# Mutating an antibody Fv against a putative pterin-4-alpha-carbinolamine dehydratase

The target is a putative bacterial pterin-4-alpha-carbinolamine dehydratase.

Target sequence (residues cited without a prefix): MSSLSSENCVEMTSGAKLCPTDEAKSYKGEIPDWHIIFDGMEKLERTFEFDSFAKALEFTNKIGDEAENQGHHPKLITEWGKTTVTWWTHFLGGLHKNDFIMAARTDSLAEKKSC

Starting Fv (heavy chain H: and light chain L:, each numbered sequentially): VH: EVQLVESGGGLVQPGGSLRLSCAASGFTSDYDAMNWVRQAPGKGLEWVGEIVLYEGRGTTHYAESVKGRFTISRDDSKNSLYLQMNSLKTEDTAVYYCARVDLVFDSGGGVLYRNIPWGQGTTVTVSS VL: DIVMTQTPLSLSVTPGQPASISCKSSQSLLDRSGINSLNWVLQKPGQSPQRLIYEASKRDSGVPDRFSGSGSGTDFTLKISRVEAEDVGVYYCMQDLELWTFGQGTKLEIK

Nothing here is measured; all structures and outcomes are computed predictions.

## Design 1: H:p.Tyr31Phe

In silico, this variant's affinity improves over that of the starting sequence. In CDR-H1, both the old tyrosine and the new phenylalanine rest against target Phe91. Elsewhere, H:Tyr54 gains contact with Thr89, H:Glu50 loses its hydrogen bond to the Ser14 backbone, and H:Glu55 stops packing against His72.

The mutation removes only a hydroxyl, so a less polar ring may better suit the hydrophobic surface of Phe91. This variant becomes the parent sequence.

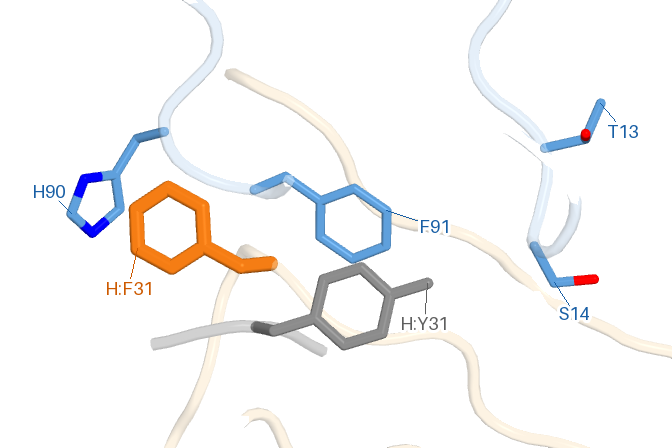
H:p.Tyr31Phe, with the old side chain in gray, the new one in orange, and target Thr13, Ser14, His90 and Phe91 in blue. Here and below, any dashes link polar atoms that lie close in one sampled model; a bond that most other predictions lack is treated as absent in the text.

## Design 2: L:p.Ser33Trp

Predicted affinity for the target falls sharply relative to the parent sequence. L:Ser33, in CDR-L1, only grazes target Leu18. The tryptophan variant cannot be placed reliably on the target, so its contacts are unknown. A bulky indole may not fit at this edge of the interface. Serine stays.

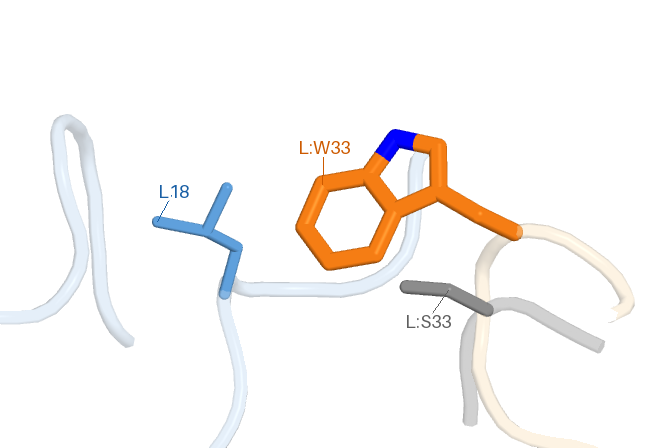
L:p.Ser33Trp, shown with target Leu18.

## Design 3: H:p.Asp32Glu

Of the two, the parent sequence and this variant, the better predicted binder is the parent. H:Asp32, in CDR-H1, has no consistent contact with the target, and the glutamate variant gives no dependable complex. The charge is unchanged, and the contacts do not explain the loss. Aspartate is retained.

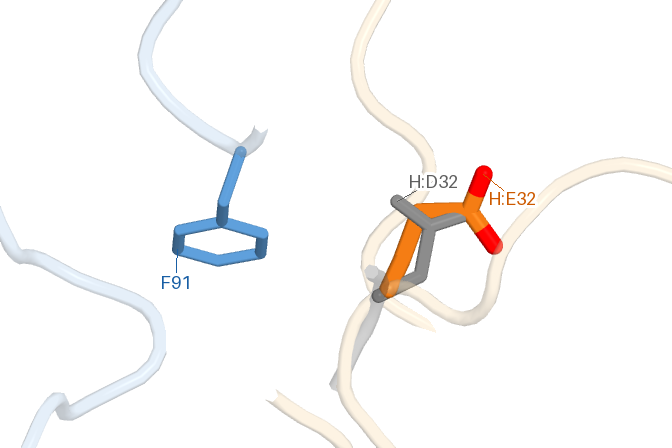
H:p.Asp32Glu, shown with target Phe91.

## Design 4: H:p.Phe31Leu

Relative to the parent sequence, this mutation greatly weakens the modelled association. H:Phe31 lies against target Phe91, whereas the leucine variant's binding mode is uncertain. Leucine is hydrophobic but lacks a flat aromatic face, which suggests that hydrophobicity alone is not enough at this CDR-H1 position. The mutation is dropped.

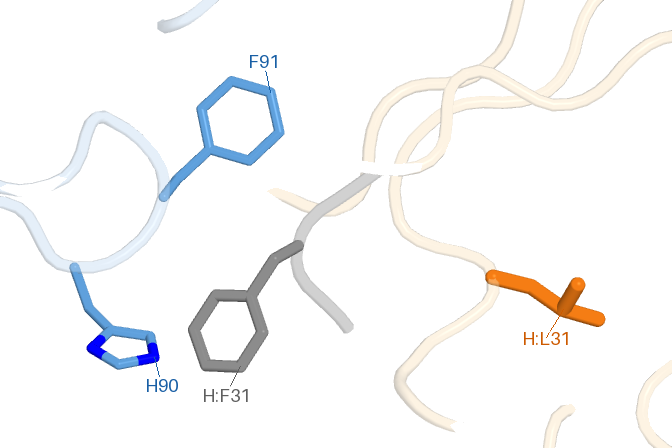
H:p.Phe31Leu, superimposed on the parent's pose, with target His90 and Phe91.

## Design 5: H:p.Leu103Phe

The variant's computed affinity improves over that of the parent sequence. This CDR-H3 position contacts target Phe91 both before and after the mutation, while H:Tyr54 gives up its contact with Thr89.

With the partner unchanged, the gain plausibly comes from fit: an aromatic ring offers the loop residue Phe91 a broader surface than branched leucine does. The mutation joins H:p.Tyr31Phe in the parent sequence.

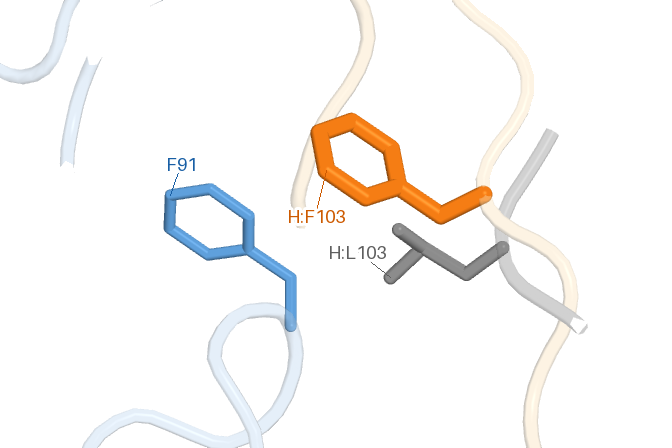
H:p.Leu103Phe, shown with target Phe91.

## Design 6: H:p.Arg57Ile

For this variant, predicted affinity drops far below that of the parent sequence. H:Arg57, in CDR-H2, hydrogen-bonds to the backbone of the target's helical residues Glu68 and Asn69 and leans on Gly71. Isoleucine keeps the Gly71 contact, but its side chain cannot donate hydrogen bonds.

Losing those backbone bonds is the likely cost, and a hydrogen bond gained between L:Ser37 and Lys17 does not make up for it. Arginine stays.

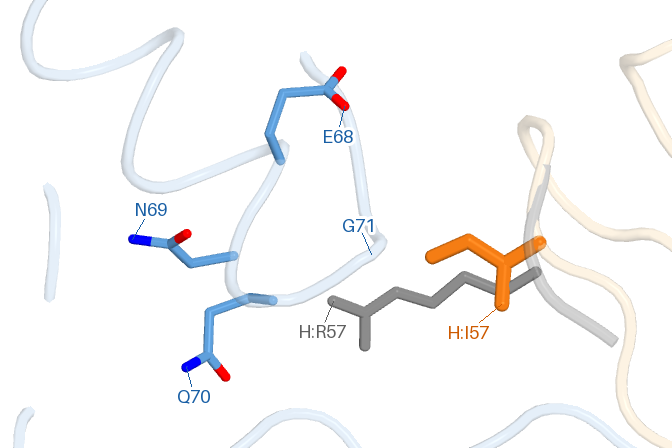
H:p.Arg57Ile, shown with target Glu68, Asn69, Gln70 and Gly71.

## Design 7: H:p.Arg57Asn

Between this variant and the parent sequence, the parent is by far the better predicted binder. The variant yields no trustworthy complex to compare with arginine's contacts at target Glu68, Asn69 and Gly71. Asparagine can donate hydrogen bonds but is short and neutral. Together with the isoleucine result, this suggests a need for arginine's reach, its charge or both. The parent is unchanged.

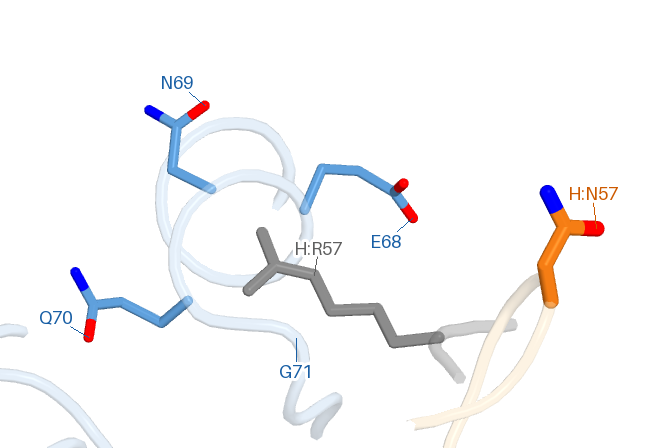
H:p.Arg57Asn, superimposed on the parent's pose, with target Glu68, Asn69, Gln70 and Gly71.

## Design 8: L:p.Leu97Asp

Relative to the parent sequence, this mutation strengthens the predicted association. L:Leu97, in CDR-L3, makes no lasting contact with the target, whereas aspartate forms a salt bridge with Lys17. L:Ser37 also gains a hydrogen bond to Lys17, and H:Phe103 picks up Leu92.

Giving the lysine's positive charge a carboxylate partner probably accounts for much of the benefit. The mutation is carried forward.

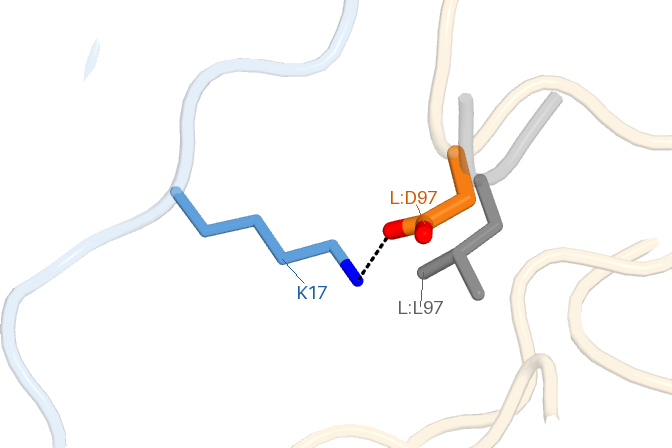
L:p.Leu97Asp, shown with target Lys17.

## Design 9: H:p.Phe105Trp

In silico, affinity is on par with that of the parent sequence. H:Phe105, in CDR-H3, sits against target Phe91 and Gly93. Tryptophan keeps Gly93 but exchanges Phe91 for Met41 and His90. The larger ring seems to find room by trading one surface for another of similar value. Phenylalanine stays.

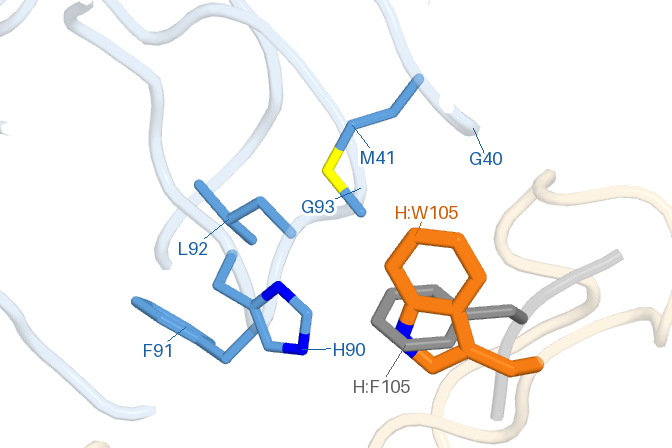
H:p.Phe105Trp, shown with target Met41, His90, Phe91, Gly93 and their neighbours.

## Design 10: H:p.Phe105Tyr

Predicted affinity stays about level with the parent sequence. Tyrosine keeps the packing against target Phe91 and adds a hydrogen bond to its backbone. However, the Gly93 contact disappears, as does the one between H:Phe103 and Leu92. The new bond and the lost packing may roughly cancel, and the mutation is not adopted.

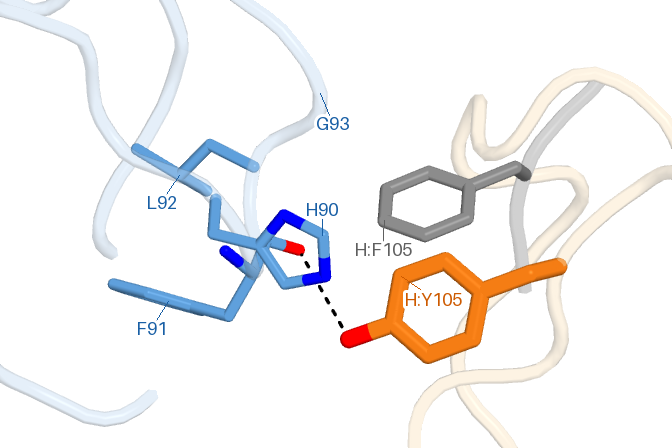
H:p.Phe105Tyr, shown with target His90, Phe91, Leu92 and Gly93.

## Design 11: H:p.Arg114Lys

Of the parent sequence and this variant, the variant is expected to bind better. H:Arg114, in CDR-H3, hydrogen-bonds to the backbone of target Ser14 and Ala16 and touches Gly15. Lysine retains only the Ser14 bond. Meanwhile, H:Phe105 shifts from Phe91 to Met41, and H:Leu112 replaces H:Val111 against Leu92.

The direct contacts do not explain the gain, though the slimmer lysine may let CDR-H3 settle more favorably. The mutation enters the parent sequence.

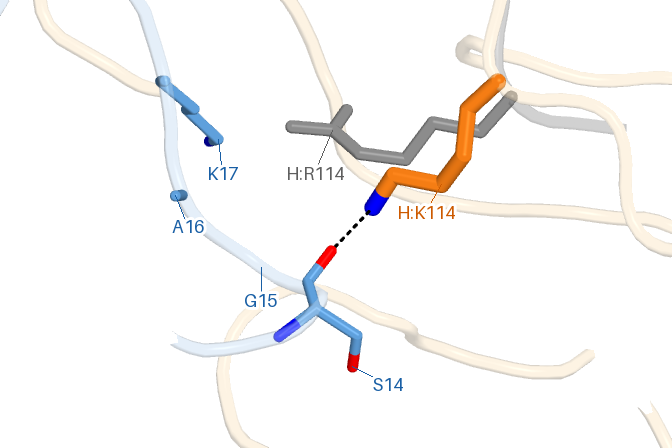
H:p.Arg114Lys, shown with target Ser14, Gly15, Ala16 and Lys17.

## Design 12: H:p.Phe31Leu

On the updated parent sequence, this mutation again weakens the modelled association severely. H:Phe31 now spans target Thr13 and Phe91, but leucine reaches only Phe91. H:Thr59 loses its hydrogen bond to Glu11, H:Phe103 loses Leu92 and H:Phe105 loses Gly93, although H:Val111 regains Leu92.

These scattered losses suggest that the phenyl ring helps seat the other heavy-chain loops. Phenylalanine is retained.

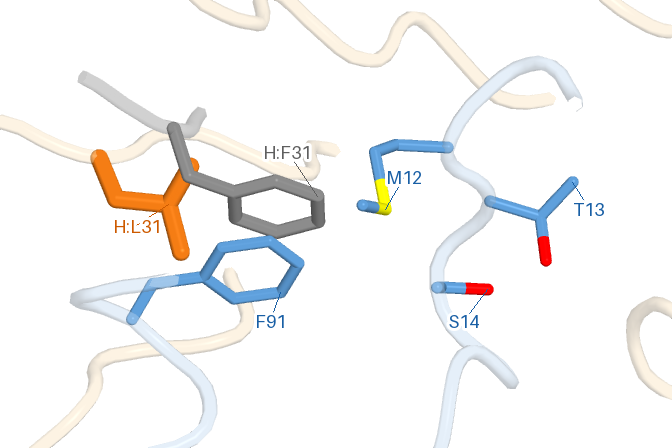
H:p.Phe31Leu, shown with target Met12, Thr13, Ser14 and Phe91.

## Design 13: L:p.Ser33Asn

Computed affinity is comparable to that of the parent sequence. L:Ser33 now just brushes target Pro20, whereas asparagine rests against it and hydrogen-bonds to the Leu18 backbone. The added contacts bring no clear benefit, perhaps because the amide gives up similar bonds to water. Serine stays.

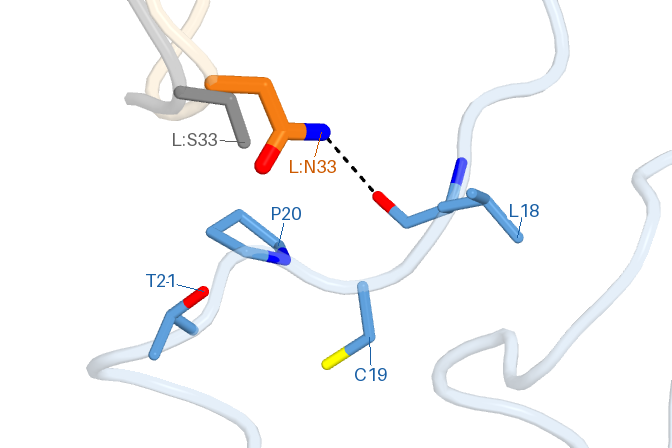
L:p.Ser33Asn, shown with target Leu18, Cys19, Pro20 and Thr21.

## Design 14: H:p.Phe31Trp

Predicted affinity falls steeply relative to the parent sequence. Tryptophan keeps phenylalanine's contact with target Phe91 but loses Thr13. Also lost are the hydrogen bond from H:Thr59 to Glu11 and the contacts of H:Val101 with Ser14 and H:Phe103 with Leu92.

Tyrosine, leucine and tryptophan all trail phenylalanine here, so the site appears to favor a nonpolar ring of just that size. The mutation is dropped.

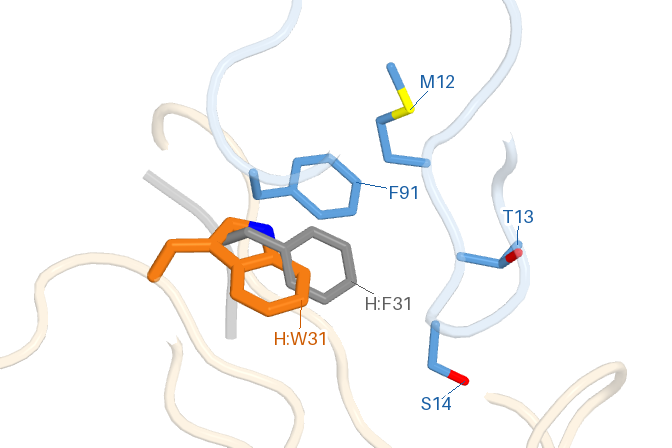
H:p.Phe31Trp, shown with target Met12, Thr13, Ser14 and Phe91.

## H:p.Tyr31Phe + H:p.Leu103Phe + H:p.Arg114Lys + L:p.Leu97Asp

Design 11, which carries these four mutations, is the best overall. It is predicted to bind far better than the starting Fv, and its interface is modelled with confidence.

Final sequence: VH: EVQLVESGGGLVQPGGSLRLSCAASGFTSDFDAMNWVRQAPGKGLEWVGEIVLYEGRGTTHYAESVKGRFTISRDDSKNSLYLQMNSLKTEDTAVYYCARVDFVFDSGGGVLYKNIPWGQGTTVTVSS VL: DIVMTQTPLSLSVTPGQPASISCKSSQSLLDRSGINSLNWVLQKPGQSPQRLIYEASKRDSGVPDRFSGSGSGTDFTLKISRVEAEDVGVYYCMQDDELWTFGQGTKLEIK

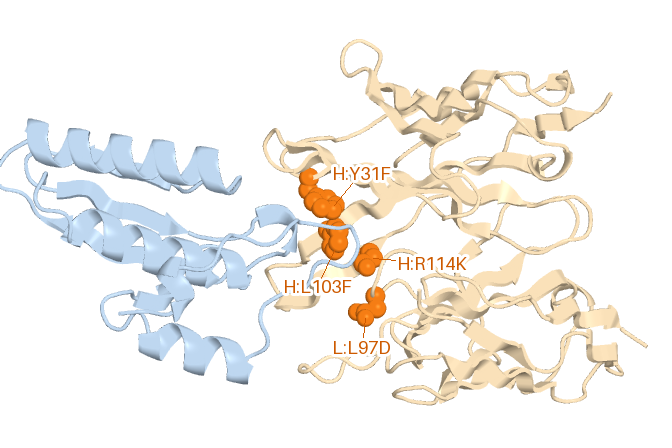
The whole final complex, with the target in pale blue, the binder in pale orange and the side chains that differ from the start as orange spheres.

## What the target wants from a binder

The predictions favor aromatic and hydrophobic packing around the target's Phe91 loop. Phenylalanine is the best residue tried at H:31 and H:103, where it links Phe91 to Thr13 and Ser14, respectively. H:Tyr54 also meets Phe91, and H:Leu112 touches Leu92. H:105 is more permissive, accepting phenylalanine, tyrosine or tryptophan about equally.

Around this patch, the models favor well-matched polar side chains: arginine at H:57 for the Glu68 and Asn69 backbone, lysine at H:114 for the Ser14 backbone, and aspartate at L:97, which joins L:Asp31 and L:Ser37 around Lys17. The final model also has hydrogen bonds from CDR-H2 to Glu11, Ser14, His72 and His73, and salt bridges from L:Arg32 to Asp22 and Glu23, though no mutation tests these directly.

The predictions argue most strongly against leucine or tryptophan at H:31, isoleucine or asparagine at H:57, and tryptophan at L:33, where a small polar residue is tolerated. They also disfavor glutamate in place of H:Asp32, even though that aspartate has no consistent contact with the target.